# Side-chain substitutions in a minibinder against cutinase

The target is cutinase from Mycobacteriaceae.

Target sequence: MKYPADNQIDVGANDMSAHIQSMANSCPNTRLVPGGYSLGAAVTDVVLAVPTQMWGFTNPLPPGSDEHIAAVALFGNGSQWVGPITNFSPAYNDRTIELCHGDDPVCHPADPNTWEANWPQHLAGAYVSSGMVNQAADFVAGKLQ

Starting binder sequence: MRRPTLIWVSPDASRTVFAELREDGTIRFVVRLPDGPIINIIPVSDDPAVRLAELLGREAFRRYLERQ

Computed backbone of the complex, before any changes:
Amino acid sequence: MKYPADNQIDVGANDMSAHIQSMANSCPNTRLVPGGYSLGAAVTDVVLAVPTQMWGFTNPLPPGSDEHIAAVALFGNGSQWVGPITNFSPAYNDRTIELCHGDDPVCHPADPNTWEANWPQHLAGAYVSSGMVNQAADFVAGKLQ
Amino acid sequence: MRRPTLIWVSPDASRTVFAELREDGTIRFVVRLPDGPIINIIPVSDDPAVRLAELLGREAFRRYLERQ
């Protein structure tokens, strides 16, 4: 249902933003790796891409917050809602890994008639068994250097 | 030097998982509900989405430490 998902995205984004700000304020040399899978990836997109208050997202990151973010890891992101973070936030362009497993209909919504058959490719276990989490780990470790 | 922390939002956007690399090389996993208390978690879970975050944190930090 769209209404509960929209409310959860705004709540999650305000919460993630508050945590990033809190950590940056208390430990200025911290290196943060925000991320998410499925709806959590969309939350991460909002936090990193939306610079001003919009709808229920009332706690945007202040300018300069990117200096505390070393890498971003997104899995199964519903790009039709927000789009890839690199389209909206050039500060993160070279430090984001965004992975879509096979024909995962959430991030590769080709033919709606195939969505039910392809749904298993969206499951968190598929991202683990395919090696994509390890791929992201390698990328993130490189950015933490 | 600088302390890496993974901030992971659960797939239903109801929880935030933190994976913090500690000085002794272990990883502290913490779950927080929006507007709720912080709950420390031992890093084993049956929730596949939490396992994804846990695996990412473990493998990223292991690689990071190996490259130091």
């Amino acid at each position: 249902m769209k209404y509960p998902a929209d409310n959860q995205i705004d709540v999650g984004a305000n919460d993630m933003s508050a945590h990033i700000q809190s950590m940056a304020n208390s430990c200025p040399n911290t290196r943060l790796v925000p991320g998410g899978y499925s709806l959590g990836a969309a939350v991460t997109d909002v936090v990193l891409a939306v610079p001003t208050q919009m709808w229920g997202f009332t706690n945007p990151l202040p300018p300069g917050s990117d200096e505390h973010i070393a890498a971003v890891a997104l899995f199964g992101n519903g790009s039709q809602w927000v789009g890839p973070i690199t389209n909206f936030s050039p500060a993160y362009n070279d430090r984001t890994i965004e992975l879509c497993h096979g024909d995962d209909p959430v991030c590769h919504p080709a033919d709606p008639n195939t969505w039910e058959a392809n749904w298993p490719q969206h499951l968190a276990g598929a991202y683990v068994s395919s090696g994509m989490v390890n791929q992201a780990a390698d990328f993130v470790a490189g950015k933490l250097q | 030097m600088r302390r890496p922390t993974l901030i992971w939002v659960s797939p239903d956007a109801s929880r935030t998982v933190f994976a913090e690399l500690r000085e002794d090389g272990t990883i502290r996993f913490v779950v927080r509900l929006p507007d709720g208390p912080i709950i420390n978690i031992i890093p084993v879970s049956d929730d596949p989405a939490v396992r994804l975050a846990e695996l990412l944190g473990r493998e990223a930090f292991r690689r990071y430490l190996e490259r130091q």

All structures and effects on binding described here are predicted by computation, not measured.

## 1. Phe18Ser + Asp35Lys

In the starting binder, which serves as the first reference, Phe18 on strand 2 rests against target His19 and Met23. Binder loop residue Asp35 has no stable target contact.

The candidate ranks lower and is dropped. Neither new residue engages the target, and binder Arg32 loses its hydrogen bond to target His19. Removing the ring that covers this target helix is the likelier cause.

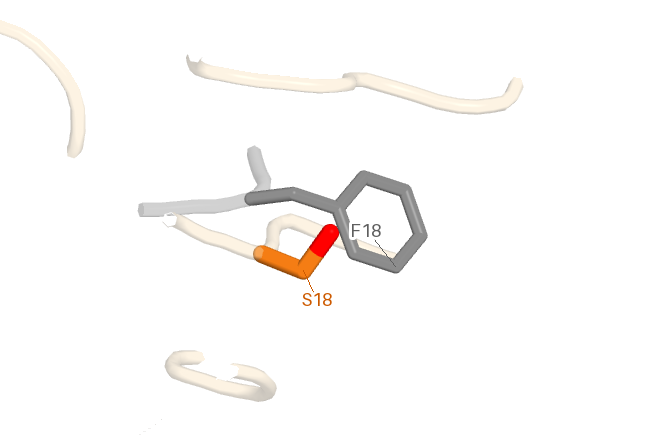
Phe18Ser, with the old binder overlaid on the new pose and no target residue near enough to draw; close-ups show old side chains in gray, new ones in orange and target residues in blue. The close-ups each come from a single predicted structure, whose polar contacts are dashed; a bond that most other predictions lack is treated as absent in the text.

## 2. Val9Thr + Ala60Asn

Val9, on binder strand 1, touches target Met16, Gly40 and Val43 and pairs with the backbone of Gly35. Ala60, on the binder helix, faces target Ala137 and Val140.

This pair ranks far lower, and no reliable complex emerges. Both substitutions bring polar groups to nonpolar patches, so either could be responsible.

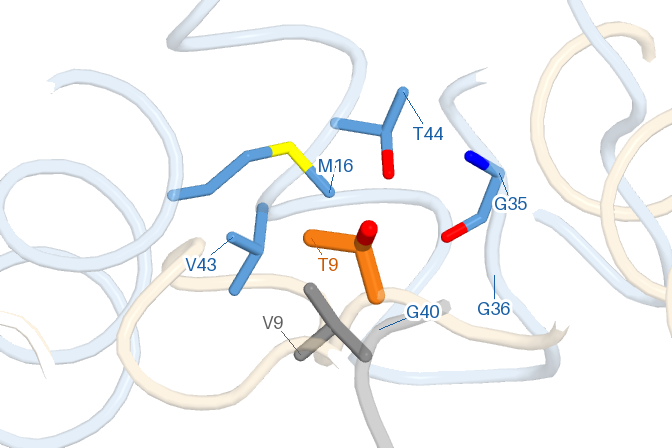
Val9Thr, overlaid on the earlier design's pose, near target Met16, Gly35, Gly40 and Val43.

## 3. Phe18Asp + Pro48Val

Binder Phe18 covers target His19 and Met23, while Pro48 in the binder helix only grazes target Ala124.

The result ranks far lower. The binder cannot be placed with confidence, so its contacts offer no explanation. A charge beside the target's methionine may cost more than serine does, although losing the proline could also matter.

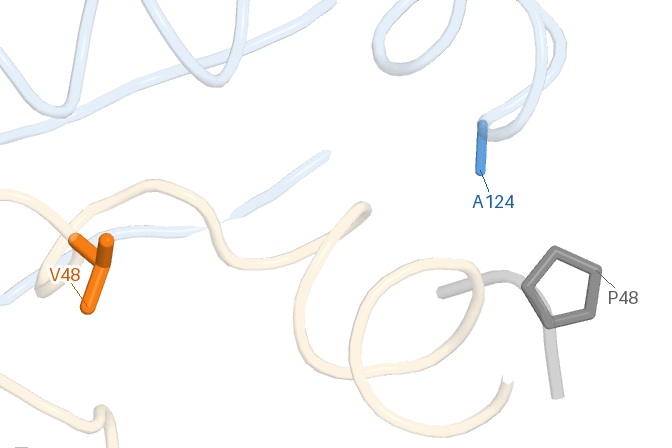
Pro48Val, overlaid on the earlier design's pose, beside target Ala124.

## 4. Thr5Phe + Tyr64Glu

Thr5, on binder strand 1, touches target Met23 and forms backbone hydrogen bonds with Arg31 and Val33. Binder helix residue Tyr64 leans on target Leu144.

The candidate ranks far lower. Phe5 keeps only the bond to target Val33, Glu64 makes no lasting contact, and binder Arg67 loses its salt bridge to target Asp138. The ring may crowd the paired strands, while glutamate is a poor partner for leucine.

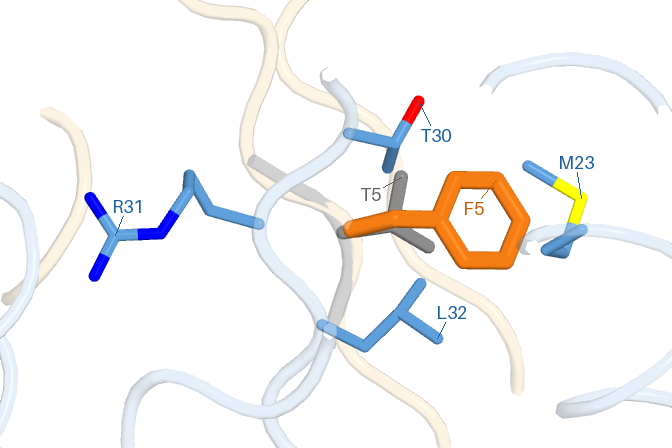
Thr5Phe with target Met23, Thr30, Arg31 and Leu32.

## 5. Pro4Ala + Leu6Phe

Both positions lie on binder strand 1. Pro4 contacts target Leu144, and Leu6 just reaches target Val33.

The candidate ranks higher and becomes the reference. Ala4 now lies against target Arg31 and Phe6 against Val33. Binder Arg2 and Arg3 gain hydrogen bonds to target Asn29 and Arg31, though the bond to Thr30 and some packing by binder Ile7 are lost. Alanine may ease strand geometry and the ring may fill space better, but their contributions cannot be separated.

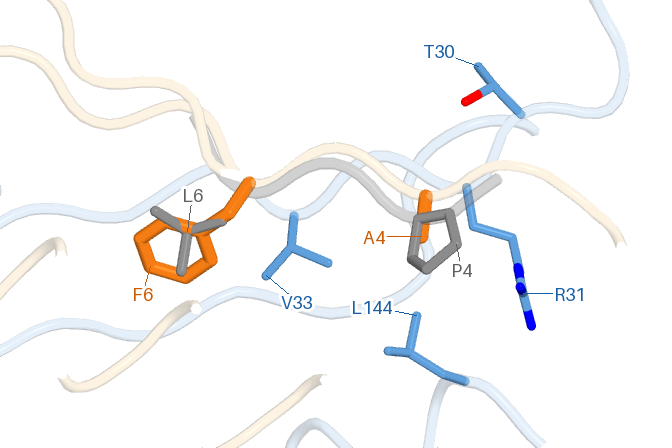
Pro4Ala + Leu6Phe with target Thr30, Arg31, Val33 and Leu144.

## 6. Trp8Phe + Pro11Ala

Trp8, on binder strand 1, lies across target Gly35, Gly36, Tyr37 and Phe75. Pro11, in the following loop, only brushes target Gln8, Tyr37, Leu39 and Gly40.

Together the substitutions rank higher, and both are carried forward. Phe8 keeps the same partners, while Ala11 contacts target Tyr37 and hydrogen-bonds to the backbone of Leu39. Binder Val9 gains backbone bonds to target Gly35 and Tyr37, although binder Thr16 loses its bond to target Asp15. Alanine has the amide hydrogen that proline lacks, and the smaller ring may let the strand settle closer.

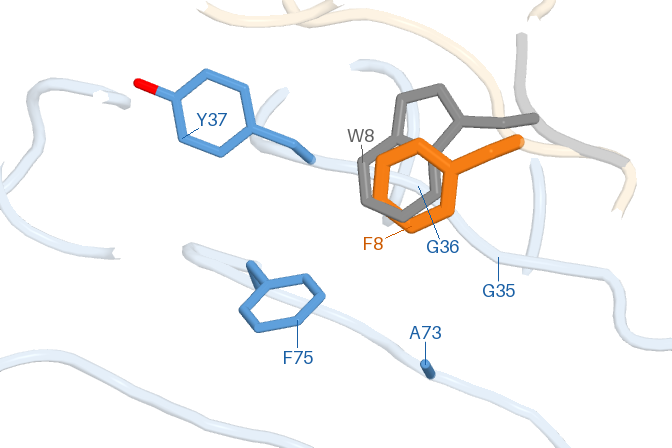
Trp8Phe with target Gly35, Gly36, Tyr37 and Phe75.

## 7. Leu56Ile + Phe61Pro

On the binder helix, Leu56 sits among target Phe75, Val133, Ala136 and Ala137, and binder Phe61 touches target Leu144.

This candidate ranks far lower. Ile56 retains only target Phe75, Pro61 has no steady partner, and the binder strands lose contact with target Met23. Proline probably distorts the helix, and β-branched isoleucine may fit the pocket poorly.

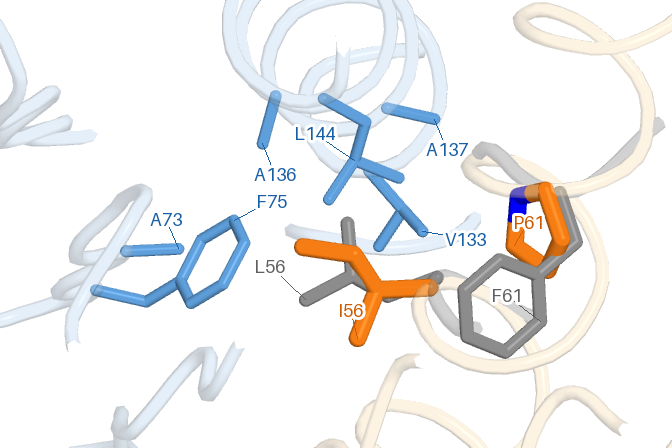
Leu56Ile + Phe61Pro with target Phe75, Val133, Ala136, Ala137 and Leu144.

## 8. Ala49Ser + Leu56Phe

Ala49, early in the binder helix, touches target Tyr37. Binder Leu56 occupies the pocket lined by target Phe75, Val133, Ala136 and Ala137.

The pair ranks higher and gives the new reference. Ser49 still meets target Tyr37, while Phe56 keeps leucine's partners and also reaches target Ala73 and Val140. Fuller occupation of this hydrophobic pocket is the likely reason, though a contribution from serine cannot be excluded.

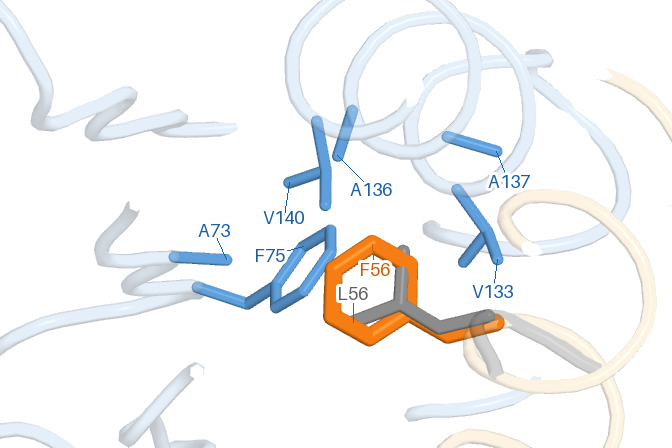
Leu56Phe with target Ala73, Phe75, Val133, Ala136, Ala137 and Val140.

## 9. Ser14Thr + Leu55Arg

Binder loop residue Ser14 has no regular target partner. Leu55, on the binder helix, rests on target Val128 and Val133.

The ranking is essentially unchanged, so the reference stays. Thr14 remains unengaged, and Arg55 only skims target Val128, Val133 and Asn134. Leucine's packing here appears to contribute little.

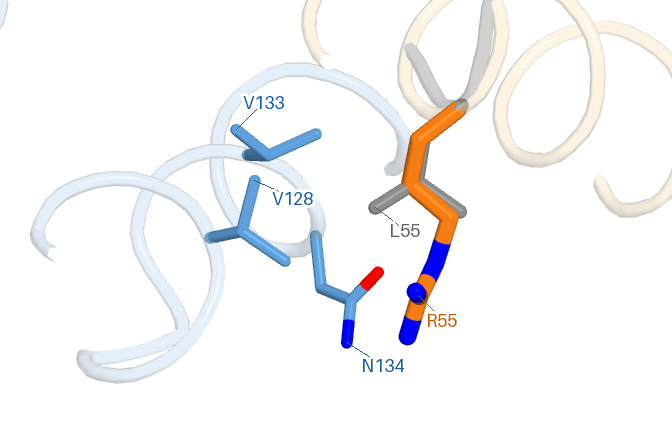
Leu55Arg with target Val128, Val133 and Asn134.

## 10. Val9Thr + Asp12Glu

Binder Val9 touches target Met16 and Gly40 and pairs with the backbone at Gly35 and Tyr37. Binder loop residue Asp12 lightly contacts target Gln8 and Leu39.

The candidate ranks far lower. Thr9 keeps the backbone bonds and touches target Gly40 and Val43, but not Met16, while Glu12 behaves much like aspartate. Both candidates containing Val9Thr fall sharply, which suggests a penalty for burying a hydroxyl here, although neither tests it alone.

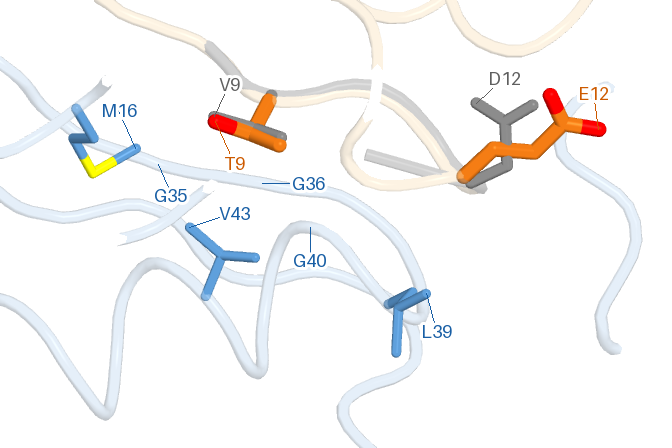
Val9Thr + Asp12Glu with target Met16, Gly35, Leu39, Gly40 and Val43.

## 11. Leu52Met + Leu55Arg

Leu52, on the binder helix, nestles against target Tyr37, Phe75, Ala124 and Val133. One turn along, binder Leu55 meets target Val128 and Val133.

This combination ranks about level with the reference and is not kept. Met52 adds target Tyr127 and Val128 to its partners, while Arg55 makes only glancing contact. Leucine may already fill the site at position 52 adequately.

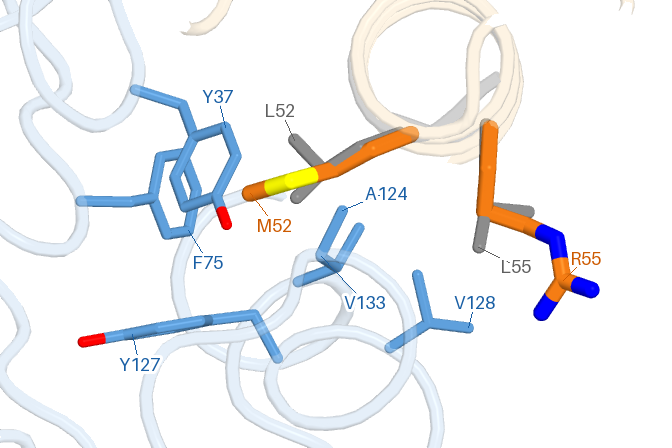
Leu52Met + Leu55Arg with target Tyr37, Phe75, Tyr127, Val128 and Val133.

## 12. Leu52Met + Phe61Ile

Binder Leu52 occupies the site beside target Tyr37 and Phe75, and Phe61, farther along the binder helix, touches target Leu144.

The rank hardly moves, and the reference stands. Met52 again extends its reach, but binder Ile7 and Val9 lose target Ile20 and Met16. Ile61 makes no stable contact, and binder Phe6 takes up target Leu144, perhaps compensating. This tolerance suggests that loss of the Phe61 ring alone does not explain candidate 7.

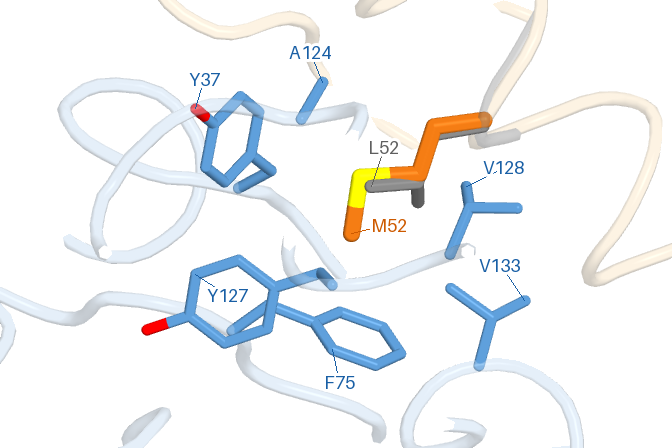
Leu52Met with target Tyr37, Phe75, Ala124, Tyr127, Val128 and Val133.

## 13. Ala4Val + Ala11Pro

Ala4, on binder strand 1, touches target Arg31. Binder loop residue Ala11 contacts target Tyr37 and bonds to the backbone of Leu39.

The candidate ranks lower. Val4 contacts target Leu144 instead, Pro11 keeps target Tyr37 but loses the backbone bond, and binder Phe56 loses target Phe75 and Val133. Proline's missing amide hydrogen is a plausible cause, in line with candidate 6, though valine may share the blame.

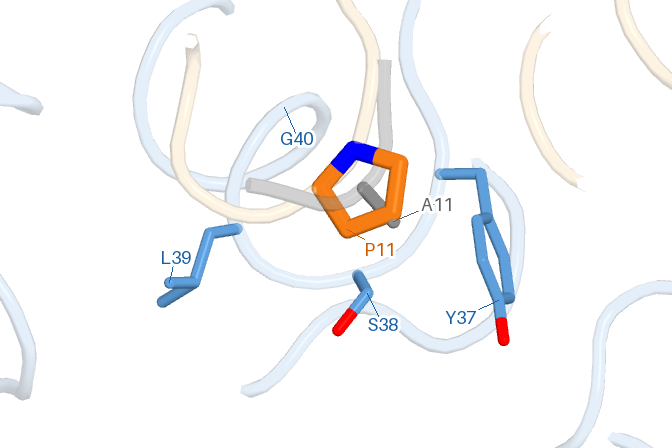
Ala11Pro with target Tyr37, Ser38, Leu39 and Gly40.

## 14. Thr26Ser + Leu55Arg

Thr26, on binder strand 3, makes no sustained target contact. Binder Leu55 lies against target Val128 and Val133.

The pair ranks about the same as the reference, which is retained. Ser26 remains unengaged, Arg55 rests on target Val133, and binder Leu52 picks up target Val128. Arginine's aliphatic stem may partly stand in for leucine.

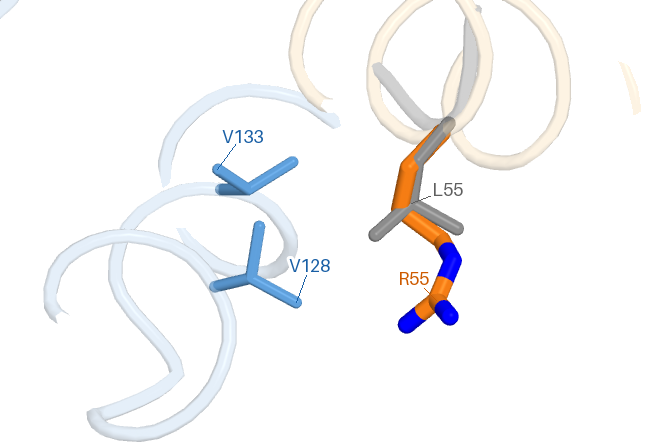
Leu55Arg with target Val128 and Val133.

## 15. Glu20Asp + Leu52Met

Glu20, on binder strand 2, has no consistent target partner. Binder Leu52 contacts target Tyr37, Phe75, Ala124 and Val133.

No clear change in rank follows, and neither substitution is kept. Asp20 finds no partner either. Met52 gains target Tyr127 and Val128, but strand 1 again loses target Met16 and Ile20, so gains and losses may cancel.

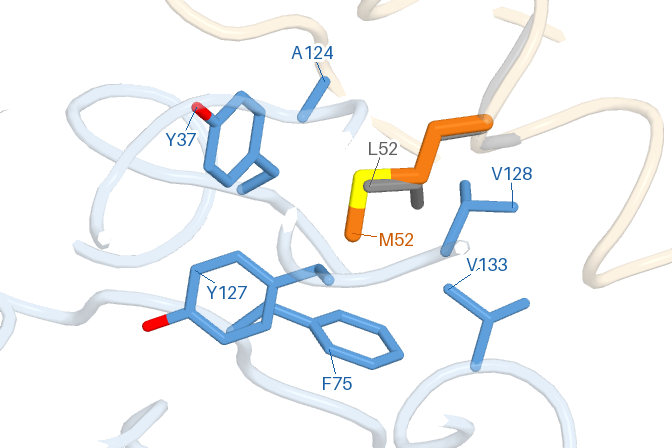
Leu52Met among target Tyr37, Phe75, Tyr127 and Val128.

## 16. Phe8Tyr + Arg63Glu

Binder Phe8 covers target Gly35, Gly36, Tyr37 and Phe75. Arg63, on the binder helix, lies against target Ala137 and forms a salt bridge with Asp138.

The candidate ranks far lower, with no dependable binding mode to inspect. Tyrosine may force a hydroxyl into a tight nonpolar site, and glutamate would be expected to repel target Asp138. Either could account for the fall.

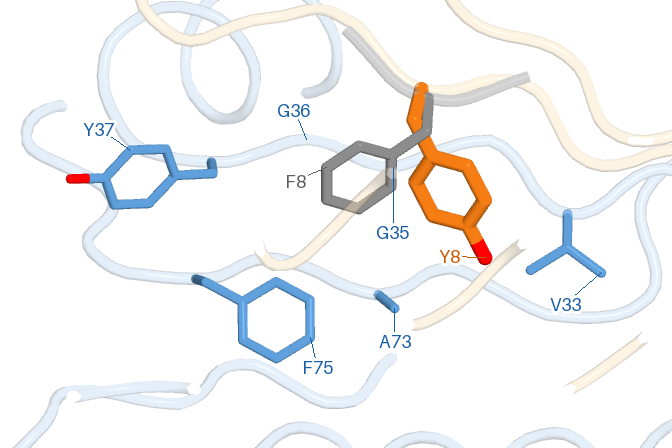
Phe8Tyr, overlaid on the earlier design's pose, with target Gly35, Gly36, Tyr37, Ala73 and Phe75.

## 17. Leu52Met + Ala53Gly

Binder Leu52 sits by target Tyr37, Phe75, Ala124 and Val133, whereas its helix neighbor Ala53 has no steady contact.

The candidate ranks roughly level and does not replace the reference. Met52 again reaches target Tyr127 and Val128, Gly53 adds no contact, and strand 1 loses packing against target Met16, Ile20 and Gly35. Methionine's wider reach appears to bring no net benefit.

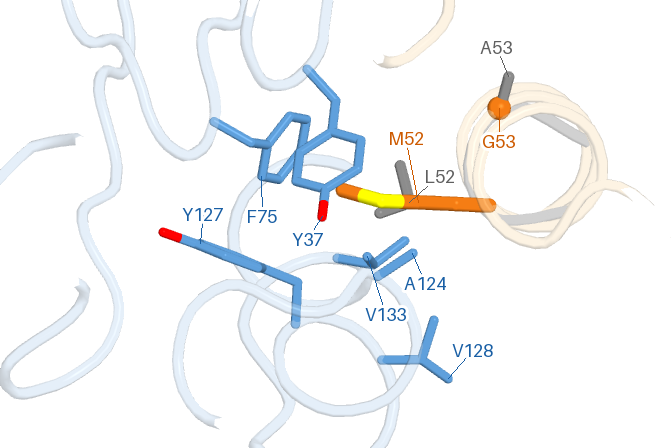
Leu52Met + Ala53Gly with target Tyr37, Phe75, Ala124, Tyr127, Val128 and Val133.

## The final design and what the target favors

The best design is candidate 8, which carries Pro4Ala + Leu6Phe + Trp8Phe + Pro11Ala + Ala49Ser + Leu56Phe. It ranks far higher than the start, and its interface is predicted with confidence.

Final binder sequence: MRRATFIFVSADASRTVFAELREDGTIRFVVRLPDGPIINIIPVSDDPSVRLAELFGREAFRRYLERQ

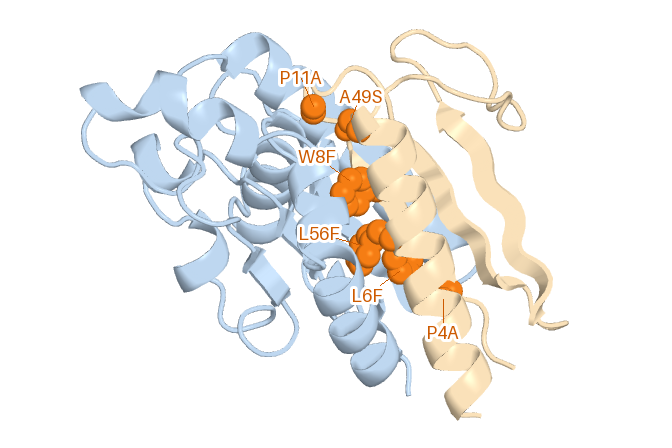
The final complex, with the target in pale blue, the binder in pale orange and side chains that differ from the start as orange spheres.

The predictions favor a binder whose first strand pairs with the target backbone from Arg31 to Tyr37, with the following loop bonding to target Leu39 and Gly40. The preferred pattern has small alanines at binder positions 4 and 11, phenylalanines at 6 and 8, and nonpolar Ile7 and Val9 facing target Met16. Alongside, binder Phe18 covers target His19, and binder Arg32 pairs with target Asp15.

On the binder helix, they favor phenylalanine at 56 in the pocket around target Phe75, leucine or methionine at 52, and small residues at 49 and 60. Arginines at 63 and 67 complement target Asp138. Position 55 tolerates arginine, and 61 tolerates isoleucine.

The predictions disfavor polar groups at binder positions 8, 9, 18 and 60, a bulky ring at 5, acidic residues at 63 and 64, and proline at 11 or 61. Each of these cautions is inferred from paired substitutions, so those that recur, at positions 9, 11 and 18, have the firmest support.